Fitting a nanobody to a beta-ketoacyl synthase-like protein

A surface that mixes oily and charged side chains poses an awkward chemical problem. Covering the oily groups is favorable, but stripping water from the charges beside them is costly unless they find new partners. The site here, on a beta-ketoacyl synthase-like protein from Bacteroidota, is such a mixture, spread over strands, loops and a helix. All the structures and binding changes that follow come from a computational model, and none has been measured.

The target sequence, which may be one domain of the protein: MAAERYITRSCGINSGEVCVNLEVLFSNRGHLLPDFLLSVYQHFALSYPKFYKMDNLSKLGWLASELLLKNAGMNEKYDPARIAVVLANANSSLDNDLKYVKTISEGASPSVFVYTLPNIVIGELCIRNNFKGEHAFFIQDEFDADFIFKQVNYLLDQQLASACICGWVDVLGDNYKAALFLVEDKQADNMVTFSPNNMTKIFNLVK

The starting binder, a nanobody of 113 residues: DVQLQASGGGSVQAGGSLRLSCVASQNISRFKLLGWYRQVPGSQRERVALIMDGEILYAGSVEGRFTISRDNAKNSIYLQMNNLKPEDSAVYYCRAKGTNDYWGQGTQVTVSS

Predicted complex (target, then binder):
């Protein structure tokens, strides 16, 4: 008998808007991605010096996860080894790979090279939050809610995780989108039932 | 400058039905978010149902029992509530949000066992 699960939190960042739990909390249009990401960081009064050294994909994922998990008390509620992270995108680390290629003519930069792996965004999230559970980063042509749903339910059904952060984080140039979900099996102040249909609906609201 | 008038609340036995209405003073097609929320005294206002950019979302506790709808010609938002339970008792508020955020005055729903 499969346990009913819930999307208890969501965060979307796209087109100059930040949407947390289906509420637009910040809008700052008309900026290139680096300036927009910095404006989000400053607006929410975040304080994490390593943020400034991240590539844009990691900055986007980190911001979305920070806002998703604000006041969630995850490490008080769950064993850190049982908090999983499952992310996907279409462009992998290509945005940073193109930046790295440009630095080759001027001498390759070790700091840019570190971010030529898309799973580094998961690493930044896990370091920040002390998450030590299962994690994976998938490359897909587009957001596939059925696929993510199956991955997350596998981890929860097998008791490899007690909670999961999942979703989409993608950057290429000034095209970007993050849509993150927190999935839990406890019904409290939940947002919606965890399903491919509800995940797709929320994903589409992050335009 | 936008007024939302909620109505249709009342008392009903468990298993019964009610239909809530919310009439807006302006064209509701301009709002990205239309919704119904509810609040029990001493608790936070909780989301019940939304229409947001063409998507419809329901709280898990009401999914399959409640239906949100709109009538742009009447500038109205509706919540059809079927198979009501005592835990559905609350003040229900409609909401319309675009650039600005507007709320109705609320309508009481009381479900007795």
């Amino acid at each position: 008998m499969a346990a009913e699960r819930y999307i208890t939190r969501s965060c979307g960042i796209n087109s100059g808007e930040v949407c947390v739990n289906l509420e637009v909390l910040f809008s700052n249009r008309g900026h290139l991605l680096p300036d927009f990401l910095l404006s989000v960081y400053q607006h929410f009064a975040l304080s994490y010096p390593k943020f400034y050294k991240m590539d844009n994909l990691s900055k986007l994922g980190w911001l979305a996860s920070e806002l998703l998990l604000k006041n969630a008390g995850m490490n008080e509620k769950y064993d850190p080894a049982r908090i999983a992270v499952v992310l996907a995108n279409a462009n992998s680390s290509l945005d940073n790979d193109l930046k790295y290629v440009k630095t080759i003519s001027e001498g390759a930069s070790p700091s840019v090279f570190v971010y030529t792996l898309p799973n580094i965004v998961i690493g930044e999230l896990c370091i920040r939050n002390n998450f030590k559970g299962e994690h994976a980063f998938f490359i897909q042509d587009e957001f596939d809610a059925d696929f993510i749903f199956k991955q997350v339910n596998y981890l929860l059904d097998q008791q490899l995780a007690s909670a999961c952060i999942c979703g989409w984080v993608d950057v290429l140039g000034d095209n970007y989108k993050a849509a993150l979900f927190l999935v839990e099996d406890k019904q409290a102040d939940n947002m919606v039932t965890f399903s491919p249909n509800n995940m797709t609906k929320i994903f589409n609201l992050v335009k | 400058d936008v007024q939302l008038q909620a109505s249709g609340g009342g008392s009903v036995q468990a298993g019964g039905s009610l239909r809530l209405s919310c009439v807006a003073s302006q064209n509701i097609s301009r709002f990205k978010l239309l919704g119904w929320y509810r609040q029990v005294p001493g608790s936070q206002r909780e989301r019940v149902a939304l229409i947001m950019d063409g998507e419809i979302l329901y709280a898990g506790s009401v999914e399959g029992r409640f239906t949100i709808s709109r009538d742009n010609a009447k500038n109205s938002i509706y919540l059809q509530m079927n198979n009501l339970k005592p835990e559905d008792s609350a003040v229900y508020y409609c909401r319309a949000k675009g650039t600005n955020d507007y709320w109705g005055q609320g309508t009481q729903v009381t479900v007795s066992s």

Residues are numbered sequentially along each chain, without an antibody numbering scheme. Each mutant is made from the running best and compared with it.

Is predicted binding worse or better with L50V? Neither; it is about the same. The binder's Leu50, in the CDR2 loop, only grazes the target's Leu22, and the shorter valine makes no lasting contact. There seems to be little to lose here, and the starting design stays.

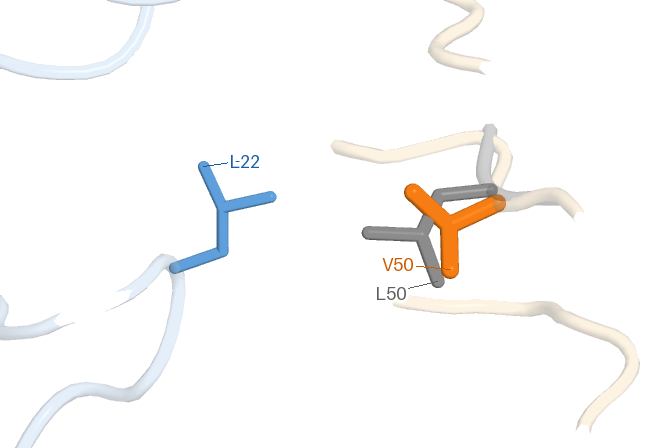
L50V beside the target's Leu22, with the old side chain in gray, the new one in orange and the target in blue. Dashes in these pictures mark polar contacts in a single prediction; some don't hold up in repeat predictions, and the text doesn't count them.

Is the L57M mutant expected to bind more poorly than the running best? Yes, and it is dropped. Leu57, in CDR2, rests against the target's Leu22 and the helix residues Lys201 and Ile202. Methionine keeps the helix contacts but trades Leu22 for Val192, suggesting that branched leucine fits this spot better than a flexible, unbranched chain.

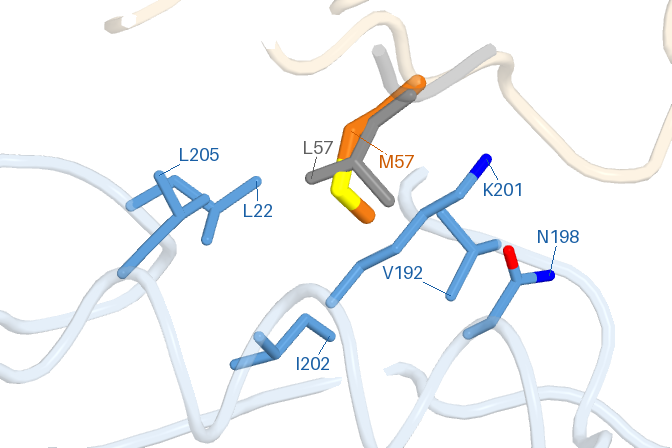
L57M among the target's Leu22, Val192, Lys201 and Ile202.

Up, down or flat: where does D53N send predicted binding? Up. Asp53, in CDR2, only brushes the target's Leu205 and Lys207, whereas asparagine hydrogen-bonds to the Leu205 backbone. An amide can donate a hydrogen to a backbone carbonyl, which a charged aspartate cannot, and this may explain the gain. The binder's Lys32 also picks up a salt bridge to the target's Glu17, and its Glu55 packs against and hydrogen-bonds to the target's Asn204. D53N is carried forward.

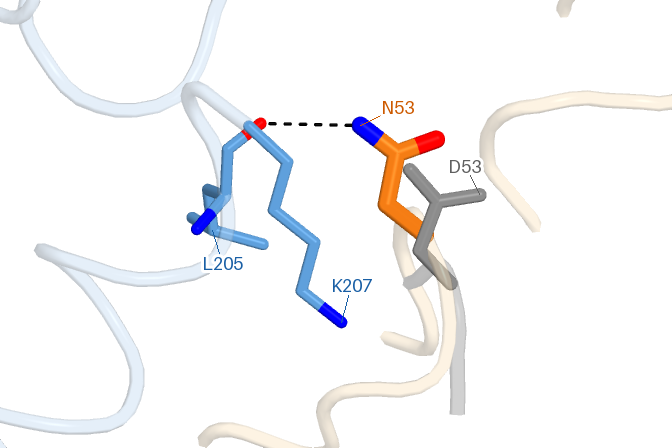
D53N beside the target's Leu205 and Lys207.

What do L33I, N53Y, L57N and A59G together do to target engagement? They are predicted to weaken it greatly. In the running best, Leu33 in CDR1 and Ala59 in CDR2 hardly meet the target, while Asn53 supplies its hydrogen bond and Leu57 its hydrophobic packing. The mutant cannot be placed reliably, so its contacts are unknown. Replacing Asn53 and Leu57 is a plausible cause, but no single edit can be blamed, and all are discarded.

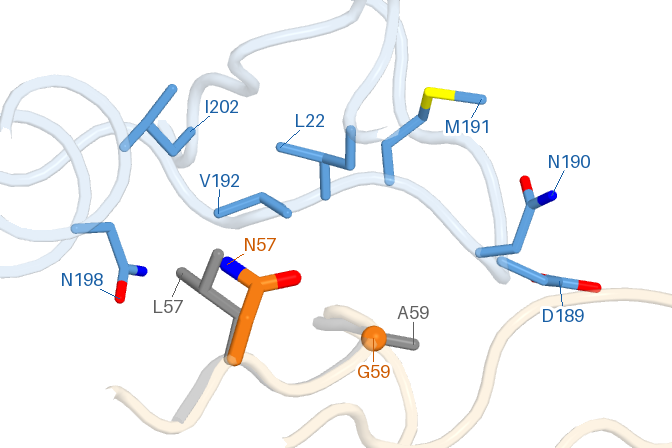
L57N and A59G, laid onto the earlier design's pose, near the target's Leu22, Asn190, Met191 and Ile202.

Does L57F make modelled binding worse or better? Worse. Phenylalanine keeps leucine's contacts with the target's Leu22, Lys201 and Ile202 and adds Val192 and Leu205. However, the binder's Asn53 loses its hydrogen bond, and its Glu55 lets go of the target's Asn204. The larger ring may nudge CDR2 out of position, so that extra packing comes at too high a price. Leu57 stays.

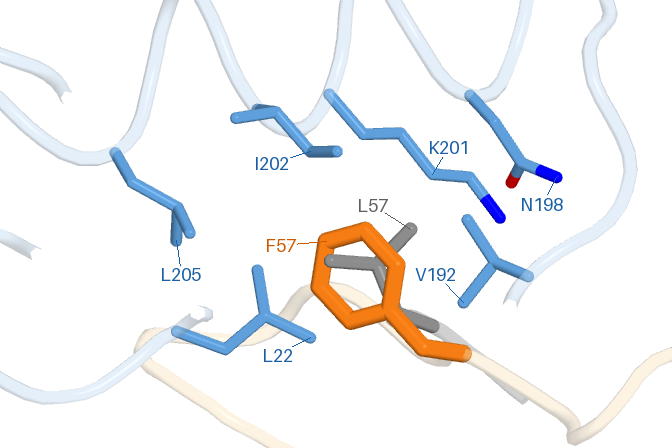
L57F among the target's Leu22, Val192, Lys201, Ile202 and Leu205.

Is the L50E mutant a poorer binder than the running best? Yes, far poorer in the prediction, and it is rejected. In the running best, Leu50 now packs against the target's Leu22; with glutamate, no dependable binding arrangement emerges. Valine was tolerated earlier, so the likely trouble is a charge pressed against an oily side chain.

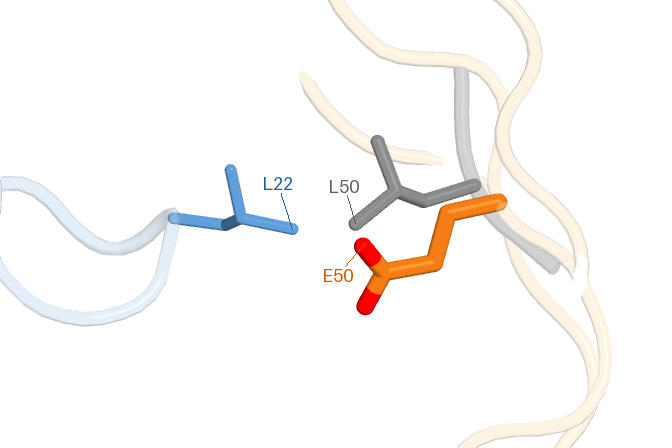
L50E beside the target's Leu22.

Does computed binding go up, go down or stay flat with M52I? Down, so Met52 remains. Both side chains lean from CDR2 onto the target's Leu205. The binder's Glu46 gains a contact with the target's Asp189, but the hydrogen bond from Asn53 and the hold of Glu55 on the target's Asn204 disappear. Isoleucine branches right next to the backbone, which may disturb its neighbors in the loop.

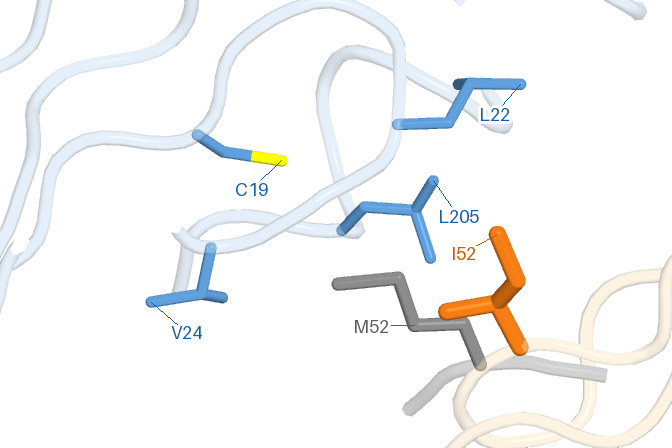
M52I near the target's Cys19, Leu22, Val24 and Leu205.

What follows for target engagement from M52W? Much weaker engagement is predicted. Where methionine meets the target's Leu205, tryptophan also reaches Cys19, Leu22 and Val24. Yet the binder's Asn53 and Glu55 lose the same interactions as with isoleucine. The bulky ring perhaps props the loop away from the helix, though the contacts alone do not explain why this loss is so much larger. The edit is dropped.

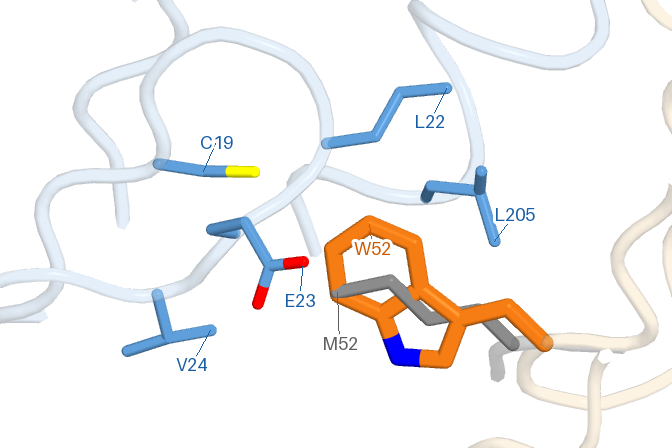
M52W near the target's Cys19, Leu22, Glu23, Val24 and Leu205.

Should we expect worse or better binding with R95Y? Far worse, by the model's estimate. Arg95, in CDR3, forms a salt bridge with Glu23 on a target strand, and the tyrosine mutant has no trustworthy placement. A neutral ring cannot replace that charge pairing, which probably helps orient the nanobody. Arg95 is kept.

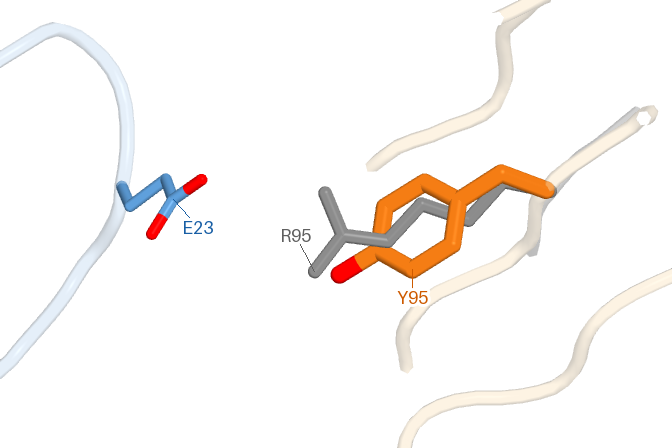
R95Y beside the target's Glu23.

Does L50R give a poorer binder than the running best? Yes, it is predicted to be much poorer, and Leu50 stays. Leucine lies against the target's Leu22, whereas arginine leaves the model unsure how the proteins meet. With both charges faring badly, this position appears to need a nonpolar side chain.

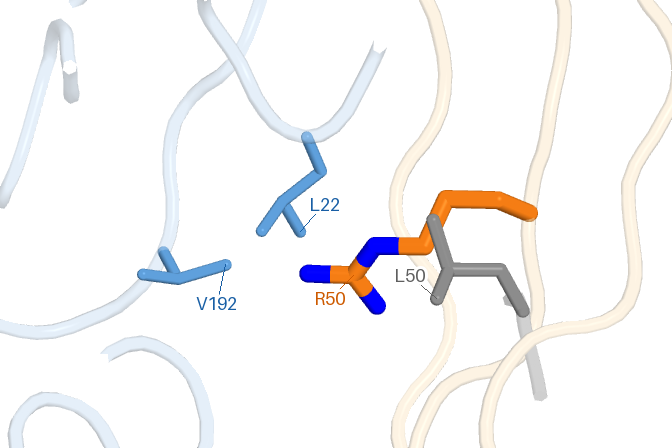
L50R near the target's Leu22 and Val192.

Up, down or flat: how do L33I, L50F, N53R and R95K together affect predicted binding? Down. Ile33 skims the target's Leu22 and Phe50 packs against it, much as the leucines do. Arg53 keeps the bond to the target's Leu205 backbone and adds a salt bridge to Glu17, while the binder's Lys32 loses its own. Lys95 scarcely reaches the target's Glu23, and the binder's Lys97 loses a bridge to that residue too. Weaker pairing with Glu23 is a reasonable suspect, although the edits are not separated. None is kept.

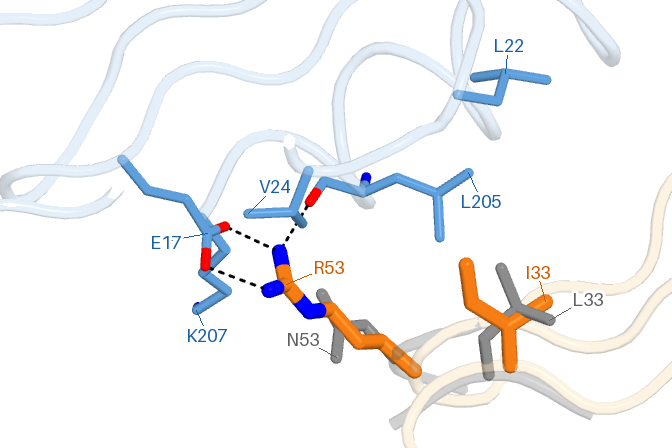
N53R and L33I with the target's Glu17, Leu22, Val24, Leu205 and Lys207.

What is the consequence of K97L for target engagement? A large predicted loss, so the edit is discarded. Lys97, in CDR3, pairs with the target's Glu23 in the running best, and the leucine mutant finds no convincing position. As with Arg95, positive charge near this acid seems to matter.

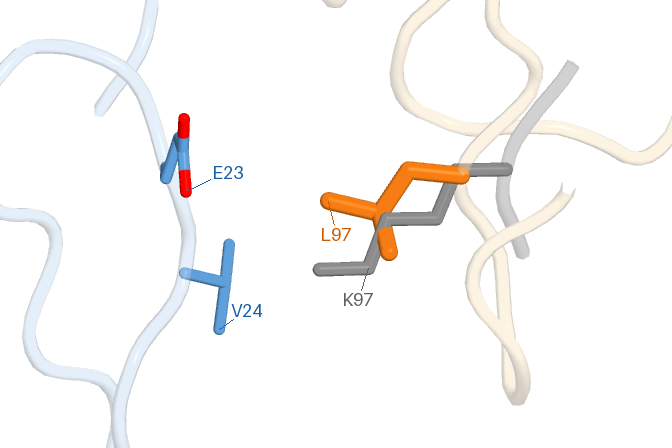
K97L beside the target's Glu23 and Val24.

Is modelled binding worse or better with K32Y? Better. Lys32, in CDR1, bridges to the target's Glu17 but also sits near its positively charged Arg29. Tyrosine instead packs against the target's Val24 and hydrogen-bonds to its backbone. Elsewhere, the binder's Met52 gains contact with the target's Glu23, and its Glu55 loses the hydrogen bond to Asn204. The new contacts and relief from repulsion may outweigh the losses. K32Y joins D53N in the running best.

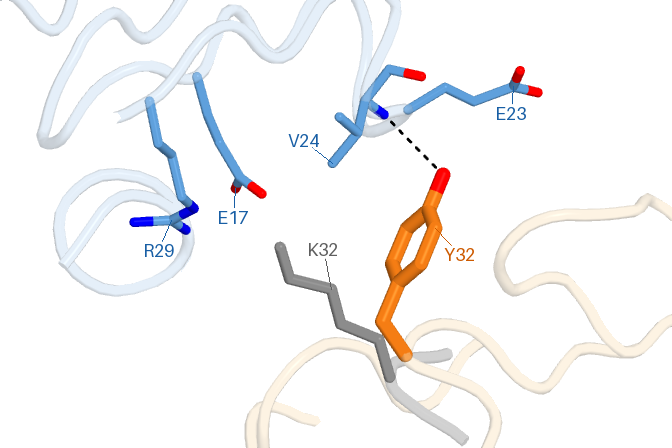
K32Y among the target's Glu17, Glu23, Val24 and Arg29.

Is a mutant with Y32R, L33Y, M52L and D101E a poorer binder than the running best? No, it is predicted to be a better one. Arg32 gives up the target's Val24 for a salt bridge to Glu17, despite the nearby Arg29. Tyr33, like leucine, only grazes the target's Leu22 and Glu23. Leu52 loses methionine's contacts with those two but keeps Leu205, and position 101 in CDR3 has no stable contact before or after. The binder's framework residue Glu63 gains a hydrogen bond to the target's Asn198. These contacts do not single out a cause, and all four edits are carried forward.

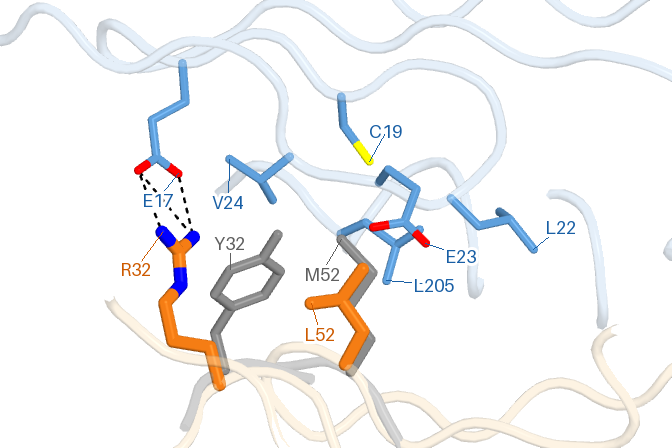
M52L and Y32R with the target's Glu17, Leu22, Glu23, Val24 and Leu205.

Is predicted binding up, down or flat with R32K, Y33R, L52I and E55D? Sharply down. Lys32 fails to keep arginine's bridge to the target's Glu17, and the shorter Asp55 loses glutamate's packing against Lys201, Asn204 and Leu205 on the target helix. Ile52 still meets Leu205, but the binder's Asn53 loses its hydrogen bond, as it did with M52I, and its Glu63 parts from Asn198. New bonds from the binder's Arg33 and Arg47 to the target backbone, at Leu22 and Asn190 respectively, do not compensate. Several edits may share the blame, and none is kept.

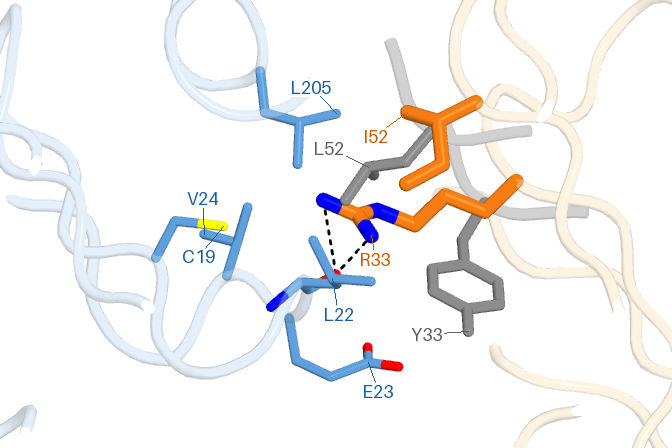
L52I and Y33R near the target's Cys19, Leu22, Glu23, Val24 and Leu205.

The best design overall carries K32R, L33Y, M52L, D53N and D101E relative to the start. It is predicted to bind far better than the starting nanobody, and its interface is modelled with confidence.

Its sequence: DVQLQASGGGSVQAGGSLRLSCVASQNISRFRYLGWYRQVPGSQRERVALILNGEILYAGSVEGRFTISRDNAKNSIYLQMNNLKPEDSAVYYCRAKGTNEYWGQGTQVTVSS

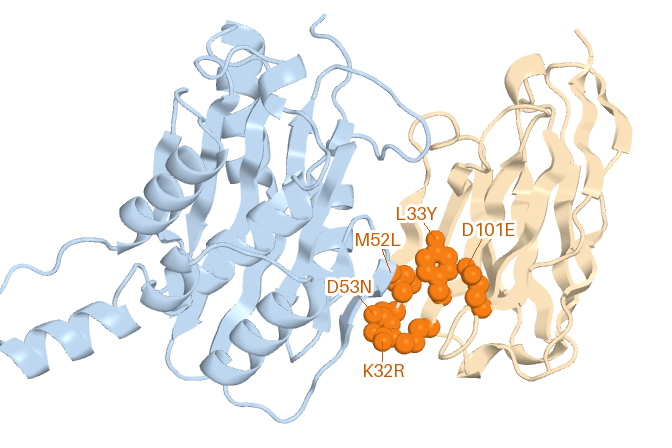
The whole final complex, with the target in pale blue, the binder in pale orange and the side chains that differ from the start as orange spheres.

What does this target want from a binder? The predictions favor moderately sized hydrophobic side chains over its Leu22, Ile202 and Leu205, supplied by leucines at binder positions 50, 52 and 57. Beside them, they favor a hydrogen-bond donor at 53 for the Leu205 backbone, and probably the reach of glutamate at 55. The target's Glu23 calls for positive charge: the binder's Arg47 and Arg95 pair with it, and Lys97 is worth keeping even though its bridge is not evident in the final model. Position 32 has options, with tyrosine meeting the target's Val24 or arginine its Glu17. The binder's Glu63 and the backbone at Ile56 and Gly60 add hydrogen bonds, although these positions, like Arg47, were never edited.

The predictions argue against charge at 50, isoleucine or tryptophan at 52, methionine or phenylalanine at 57, and neutral replacements at 95 or 97. Across the site, they favor packing that leaves the neighboring hydrogen bonds intact over bulk that simply touches more of the target.